Student: The binder covers a mostly helical surface, with an adjoining loop, on a PTS sugar transporter subunit IIA from Globicatella.

The target sequence is MIGIVVTGHGEFADGIYKSFEMIAGHADNVSIVRFEDGMDLNEFHHKLNEVFTKYSNQYKGVLVLTDLLGGTPFNTSMVISQEFERVRVLTGTNLSMMIEGQLLSKVEDNVDKLANQIVEVGRLAVSFPEIIFDTDEEKVEEGI

The starting 79-residue minibinder is MIIDIELEVKGFKFPAELFIAGEGKRFLVQVTVPEELKYLADDLTEKAEEYVKENYGEVERLKAFLEGNYLFVIFRKKN

Modelled complex:
């Protein structure tokens, strides 16, 4: 089993977890850590380090879901993760990543494998659906 | 603490941020790097290390990587 930490600006982590909980129910292997407006960076670092330490002792690895590439939650998580063998940090978290990530975290022990799977889940969840009028007909006209 | 800095490599100027955490013992340099200049990543990594050493003392480089339009370089204070 892999522990999950969700961290982001303001209420990002709360919103992700509450939406997840509505769909999938309570999860004991998930912690949220807020980066609040005006929060001291040393305080935020300490809070993340405590959760990473606790979950590293309790689980086979820790997957960290962050909101924004290069934001304080991502940068702090990356800095701390260098002191742990099995802490992995993702960015650009969406609800699909949280839902599938928690489901798979209960049966997967390899945190690198889980991280790669969840990146793919996140990417597949993002799309711009369009009306397509000329799919197979266009290919037939170009073909042989 | 987050400090805006600038690194210069081969006549190009790169805006960057220095992220200082862990009570001054952990450092992350985040460099904005246009796609066409990503070939300078190794030179920028060395410049980031020089900057941190000059201003904060001896450090060990833990990781350097490109993601999106950023180079990230992570250091730990030596002791």
């Amino acid at each position: 089993m892999i522990g999950i930490v969700v961290t982001g600006h303001g209420e990002f982590a709360d919103g992700i977890y509450k939406s997840f909980e509505m769909i999938a129910g309570h999860a004991d292997n998930v912690s949220i850590v807020r980066f609040e407006d005006g929060m001291d960076l040393n305080e935020f670092h300490h809070k993340l380090n405590e959760v990473f330490t606790k979950y590293s002792n309790q689980y086979k690895g820790v997957l960290v879901l962050t909101d924004l590439l290069g934001g304080t939650p991502f940068n702090t998580s990356m800095v701390i993760s260098q002191e742990f063998e099995r802490v992995r940090v993702l960015t650009g978290t969406n609800l699909s990543m949280m839902i599938e990530g928690q489901l798979l975290s209960k049966v997967e022990d390899n945190v690198d494998k889980l991280a790669n799977q969840i990146v793919e889940v996140g990417r597949l969840a993002v799309s711009f659906p369009e009306i397509i009028f000329d799919t197979d007909e266009e290919k037939v006209e170009e073909g042989i | 603490m987050i400090i805006d800095i600038e690194l210069e490599v081969k006549g190009f100027k790169f805006p960057a941020e220095l992220f200082i955490a862990g009570e001054g013992k952990r450092f992350l340099v985040q460099v904005t790097v246009p796609e066409e200049l990503k070939y300078l990543a190794d030179d920028l990594t060395e410049k980031a290390e020089e900057y941190v050493k000059e201003n904060y003392g001896e450090v060990e480089r833990l990781k350097a990587f490109l993601e999106g339009n950023y180079l990230f370089v992570i250091f730990r204070k030596k002791n």

How do they meet?

Tutor: The binder lays its strands across that surface, reaching from the target's Leu41 to its loop at Leu69 and Gly70 and along the helix bearing Asn75, Met78, Val79, Gln82 and Glu83. All structures and outcomes here are computed predictions, not measurements. Each variant makes swaps in the incumbent, the best binder so far.

Student: Is predicted binding enhanced by E23R, L62M and E67L together?

Tutor: No, diminished. The binder's loop residue 23 still grazes the target's Asn42, while on the fourth strand Met62 still meets Gln82 and Leu67 meets Leu69. Unchanged contacts don't explain the decline, and no single swap can be blamed yet.

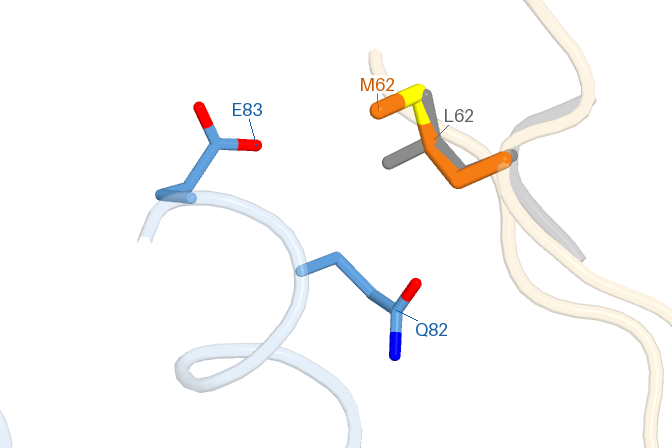
L62M near the target's Gln82 and Glu83, with the old side chain gray, the new one orange and target residues blue. In every panel, a dashed line is a polar contact in that particular model; the text goes by what most predictions agree on, which may be fewer bonds.

Student: Is the I74L variant predicted to bind more tightly than the incumbent?

Tutor: No, less tightly. On the fifth strand, leucine touches the target's Met78, Val79 and Gln82 as isoleucine does, but the binder's Lys63 loses Met78. Isoleucine branches nearer the backbone, which generally suits strands and may fit this spot better.

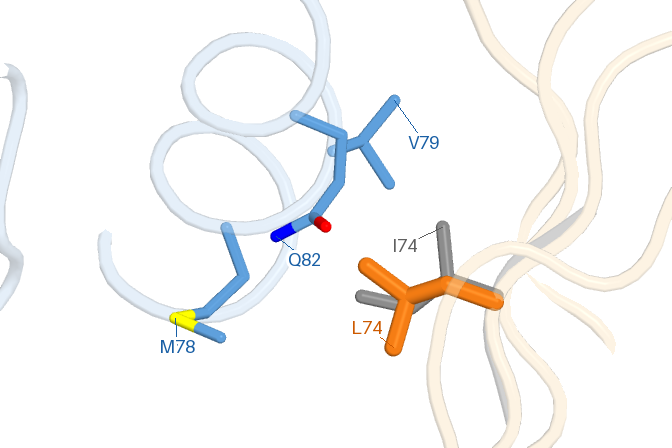
I74L with the target's Met78, Val79 and Gln82.

Student: Compare G22H with the incumbent: which is expected to bind more tightly?

Tutor: Neither; they look equivalent. The loop glycine only brushes the target's Asn42 and His45. Histidine adds a backbone hydrogen bond with Asn42, and both packs against and hydrogen-bonds to His45. Those gains may only repay the cost of shedding water.

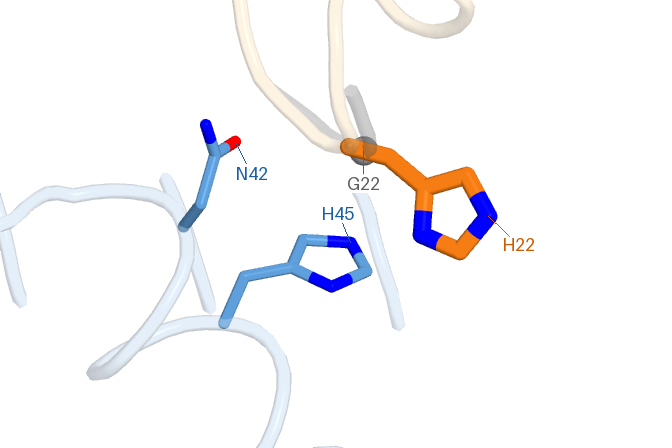
G22H beside the target's Asn42 and His45.

Student: Is E67L alone a predicted upgrade?

Tutor: No, it's a downgrade. Both side chains rest against the target's Leu69. Pairing leucines sounds attractive, but glutamate can pack with its stem while offering a charged tip, which may matter here. This swap could account for the earlier decline with E23R and L62M.

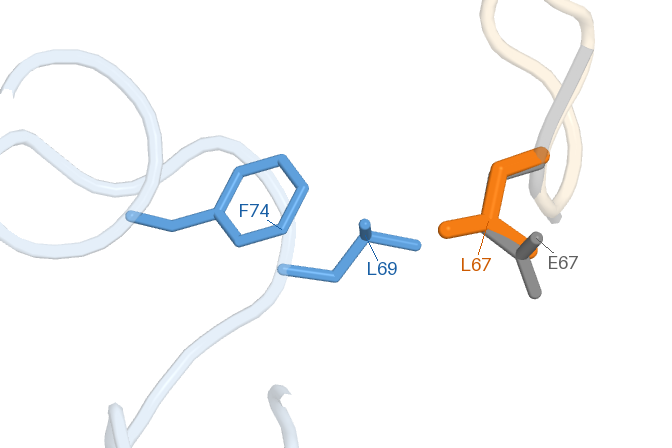
E67L near the target's Leu69 and Phe74.

Student: Does Q30N enhance binding in the predictions?

Tutor: No, it's essentially unaltered. Gln30, on the third strand, lies against the target's Gly70 and hydrogen-bonds to Asn75. The shorter asparagine loses that bond and only skims Gly70, and the binder's Lys63 leaves Met78. Apparently these contacts are dispensable here.

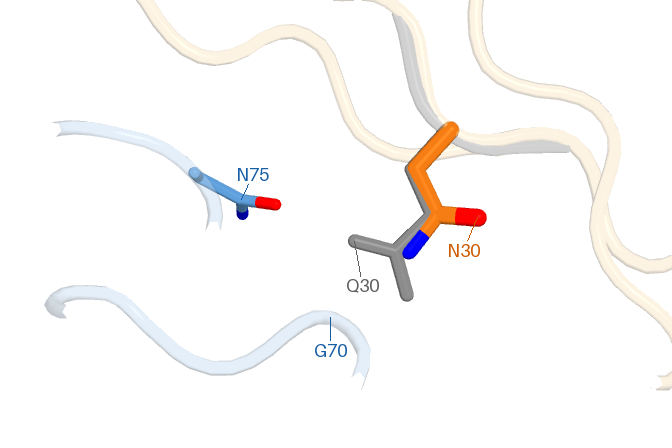
Q30N with the target's Gly70 and Asn75.

Student: With G22L, E67Y and G68M, is the binder expected to hold more tightly?

Tutor: No, far less tightly. Leu22 gains a backbone hydrogen bond with the target's His45 and packs against Ile80, Tyr67 keeps Leu69, and Met68 presses on Leu69 where glycine hardly reaches. The binder's Phe19 gains His45, but its Arg76 loses a salt bridge to Glu83. Replacing two loop glycines may strain the fit, though the effects can't be separated.

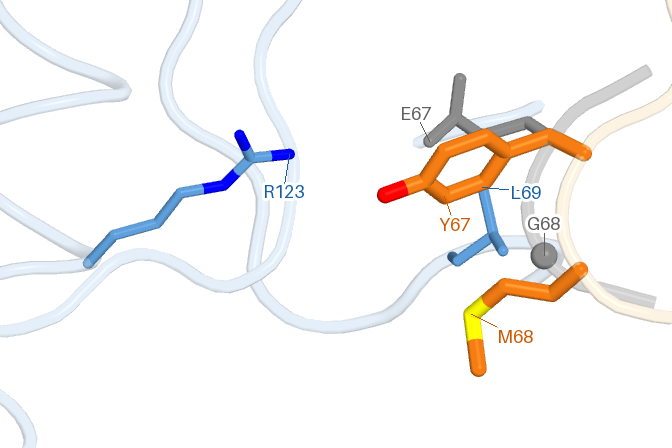
E67Y and G68M near the target's Leu69 and Arg123.

Student: Which has the tighter predicted binding, the incumbent or a variant with I2V, F19W and E23A?

Tutor: The incumbent. On the first strand, the shorter Val2 nearly loses the target's Leu41. On the second, Trp19 keeps Thr72 and Asn75 but gives up phenylalanine's contacts with Leu41, Thr76 and Val79. Ala23 still grazes Asn42. Thinner hydrophobic packing is a plausible cause.

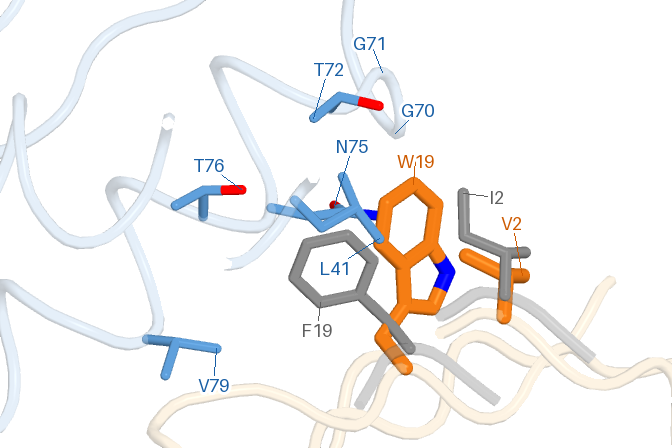
F19W and I2V with target residues including Leu41, Thr72, Asn75, Thr76 and Val79.

Student: Is R26L an upgrade for modelled binding?

Tutor: No, it's a sideways move. On the third strand, leucine keeps arginine's packing against the target's Val79 but cannot form its salt bridge to Glu83. The binder's Lys63 also loses Met78. That bridge seems expendable, perhaps because the binder's Arg76 also pairs with Glu83.

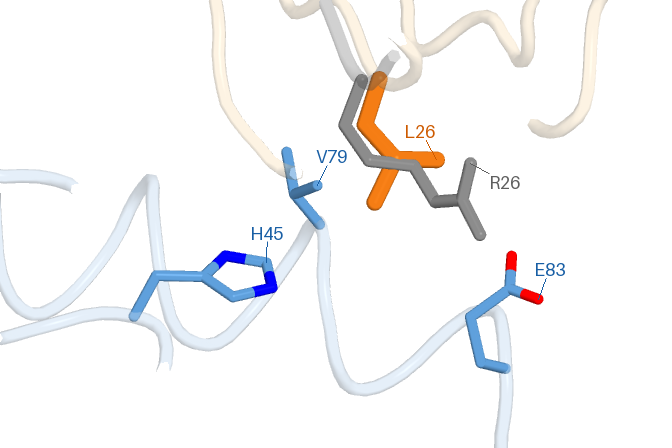
R26L near the target's His45, Val79 and Glu83.

Student: Is predicted binding enhanced by E67N?

Tutor: No, diminished. Asparagine still touches the target's Leu69, but the binder's Tyr70 loses Leu69, and its Gln30 loses Gly70 and Asn75. Both a hydrophobic and a neutral polar replacement fall short, suggesting that glutamate's charge or shape matters.

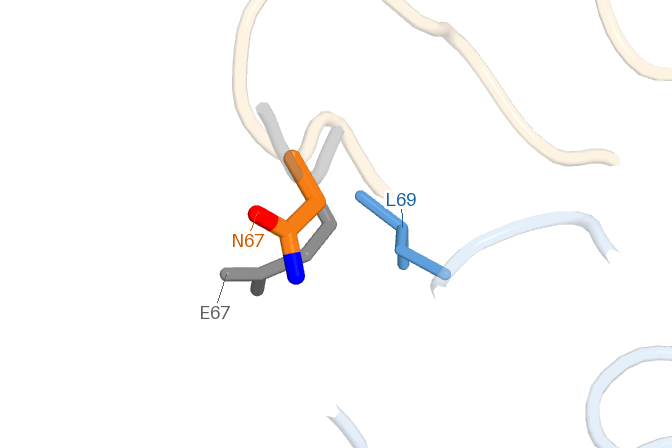
E67N beside the target's Leu69.

Student: Should we expect tighter binding from F19S, A21L and Y70L?

Tutor: No, about as tight. Ser19 gives up all of phenylalanine's steady contacts. However, Leu21 on the same strand reaches the target's Leu41 and Val79, where alanine only brushes His45. Leu70 keeps Leu69, and the binder's Phe65 gains Phe74. Leu21 may be covering for the missing ring.

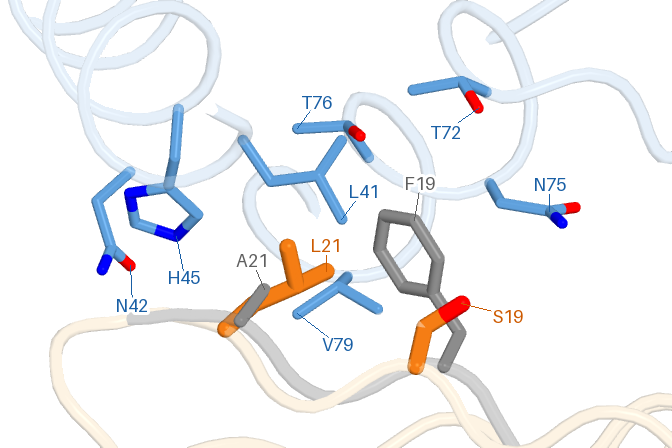
F19S and A21L with target residues including Leu41, His45, Asn75 and Val79.

Student: Compare K63N with the incumbent: which binds more tightly in the predictions?

Tutor: The K63N variant, which becomes the incumbent. Lysine, on the fourth strand, lies against the target's Met78 and Gln82, whereas asparagine only grazes Gln82. Contact shrinks, so the benefit may come from no longer confining a long, charged side chain beside methionine.

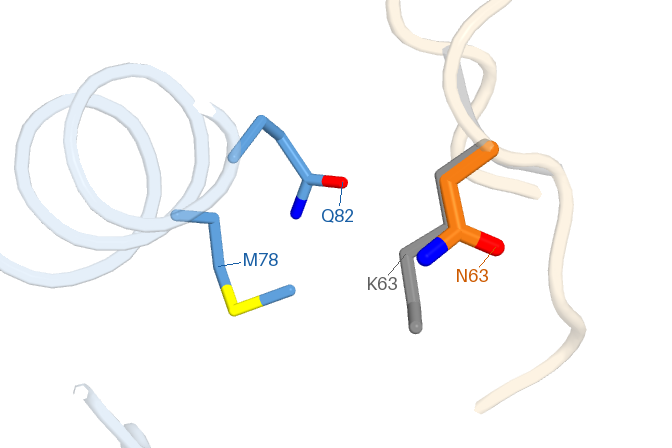
K63N with the target's Met78 and Gln82.

Student: Is N63W a predicted upgrade on that?

Tutor: No, it's a large downgrade. Tryptophan restores packing against the target's Met78 and Gln82, yet asparagine does much better with its light touch. Together with the lysine result, this suggests limited room here.

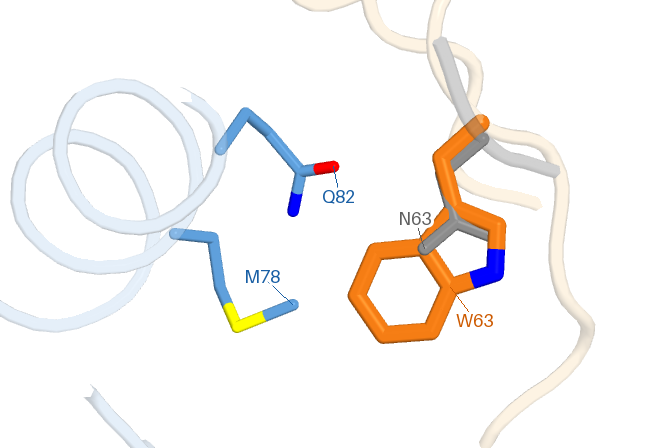
N63W against the target's Met78 and Gln82.

Student: Do G22S, L62V and I74V enhance computed binding?

Tutor: No, it's greatly diminished. Ser22 gains a hydrogen bond to the target's His45, Val62 keeps Gln82, and the binder's Arg26 adds packing against Glu83. But Val74 loses Met78 and Val79 and scarcely reaches Gln82. That lost hydrophobic contact is my main suspect, though I74V isn't tested alone.

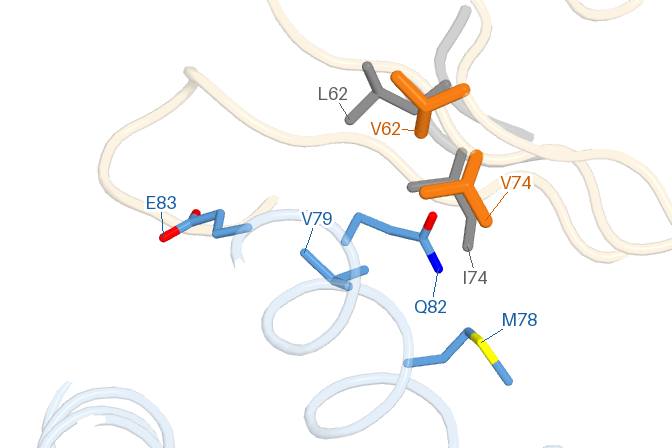
I74V and L62V near the target's Met78, Val79, Gln82 and Glu83.

Student: Is the G22D variant predicted to bind more tightly than the incumbent?

Tutor: Yes, more tightly, so it takes over. Aspartate settles against the target's His45, which glycine only brushes. Since histidine at 22 also touches His45 without a benefit, the negative charge may be what helps, especially if His45 is partly protonated.

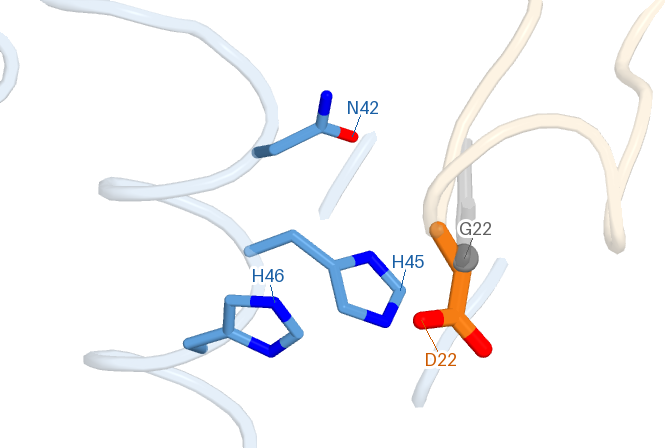
G22D near the target's Asn42, His45 and His46.

Student: Between V31I and the incumbent, which is expected to bind more tightly?

Tutor: Neither; they look alike. This third-strand position has no steady target contact with either residue, and the extra carbon seems to be accommodated.

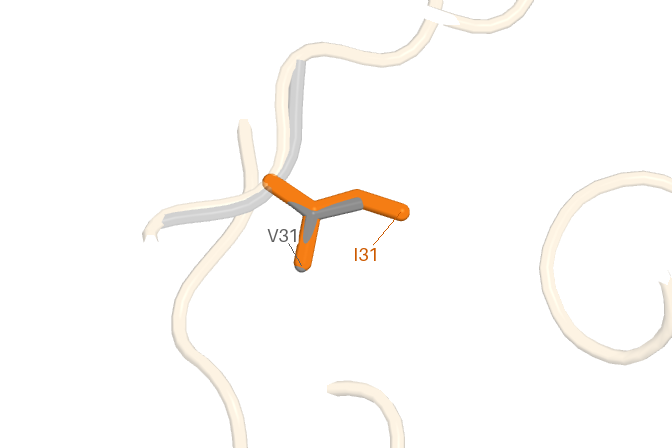
V31I, with no target residue close enough to be drawn.

Student: Are D22N, Q30E and N63L together a predicted upgrade?

Tutor: No, a downgrade. Asn22 stays against the target's His45 but lacks the charge. Glu30 keeps the bond to Asn75 and loses Gly70. In this incumbent, Asn63 hydrogen-bonds to Gln82, and leucine can only pack there. The binder's Phe65 gains Phe74. Losing the charge or the hydrogen bond could explain it, but neither is isolated.

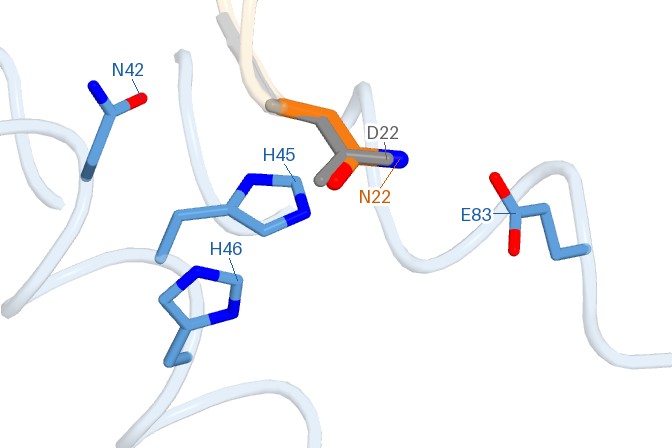
D22N near the target's Asn42, His45, His46 and Glu83.

Student: Is predicted binding enhanced by F12Y, F19M and R26K?

Tutor: Yes, enhanced, and all three carry forward. Second-strand position 12 makes no steady target contact before or after. Phe19 by now touches the target's Thr72, Asn75 and Thr76, and methionine keeps only Asn75. Lys26 retains Val79 and packs against Glu83 without the salt bridge. The contacts don't explain the gain, and the credit belongs to the group.

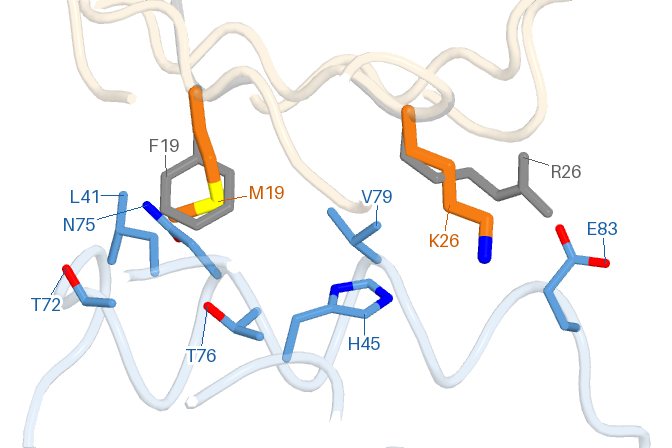
F19M and R26K with target residues including Thr72, Asn75, Thr76, Val79 and Glu83.

Student: Does G68S give tighter modelled binding?

Tutor: No, about as tight, so the incumbent stays. Like glycine, serine only skims the target's Leu69 from this loop, which seems to tolerate a small side chain.

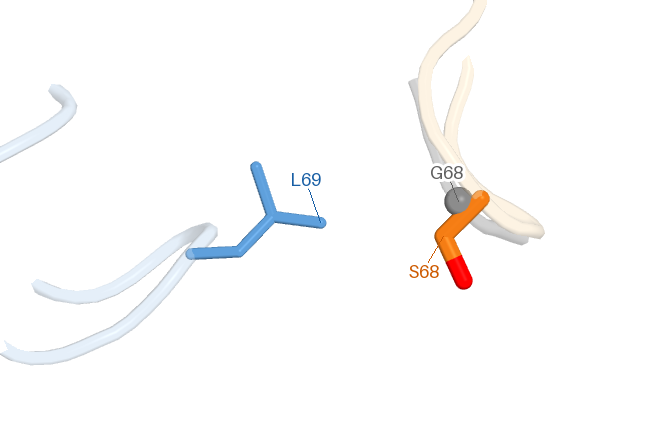
G68S beside the target's Leu69.

Student: Which design comes out best overall?

Tutor: The one carrying K63N, G22D, F12Y, F19M and R26K. Its predicted binding is far better than the starting design's, and its interface is modelled with confidence.

Its sequence is MIIDIELEVKGYKFPAELMIADEGKKFLVQVTVPEELKYLADDLTEKAEEYVKENYGEVERLNAFLEGNYLFVIFRKKN

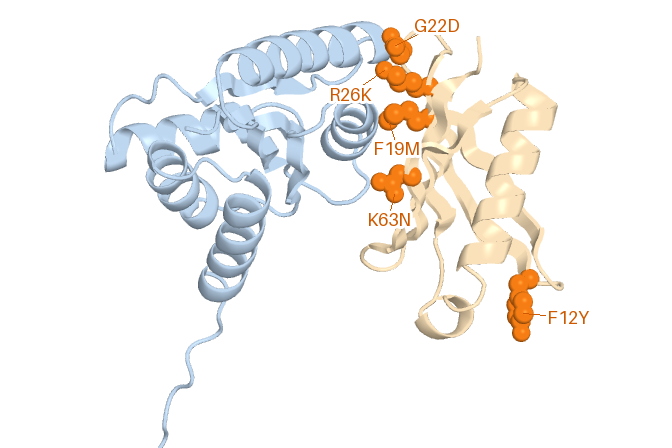
The final complex, with the target pale blue, the binder pale orange and side chains that differ from the start as orange spheres.

Student: So what does this target want from a binder?

Tutor: The predictions favor well-fitted hydrophobic packing with polar residues around it. The binder's Ile74 covers the target's Met78, Val79 and Gln82, and does better than leucine. In the final model, Leu28 also meets Val79, Phe65 meets Met78, Ile2 meets Leu41, and Tyr70 and Phe72 lie against Leu69, though their individual contributions are untested.

Among the binder's polar positions, the predictions favor aspartate at 22 beside the target's His45, a compact asparagine at 63 bonding to Gln82, and glutamate at 67 beside Leu69. The final binder's Glu23 also hydrogen-bonds to Asn42 and His46, and its Arg76 pairs with Glu83. Positions 26 and 30 appear more forgiving, and 19 can do without an aromatic ring when other swaps accompany it.

The predictions argue against bulk at 63, leucine or asparagine at 67, and probably a shorter side chain at 74. Extra contacts alone are a poor guide to predicted binding on this surface.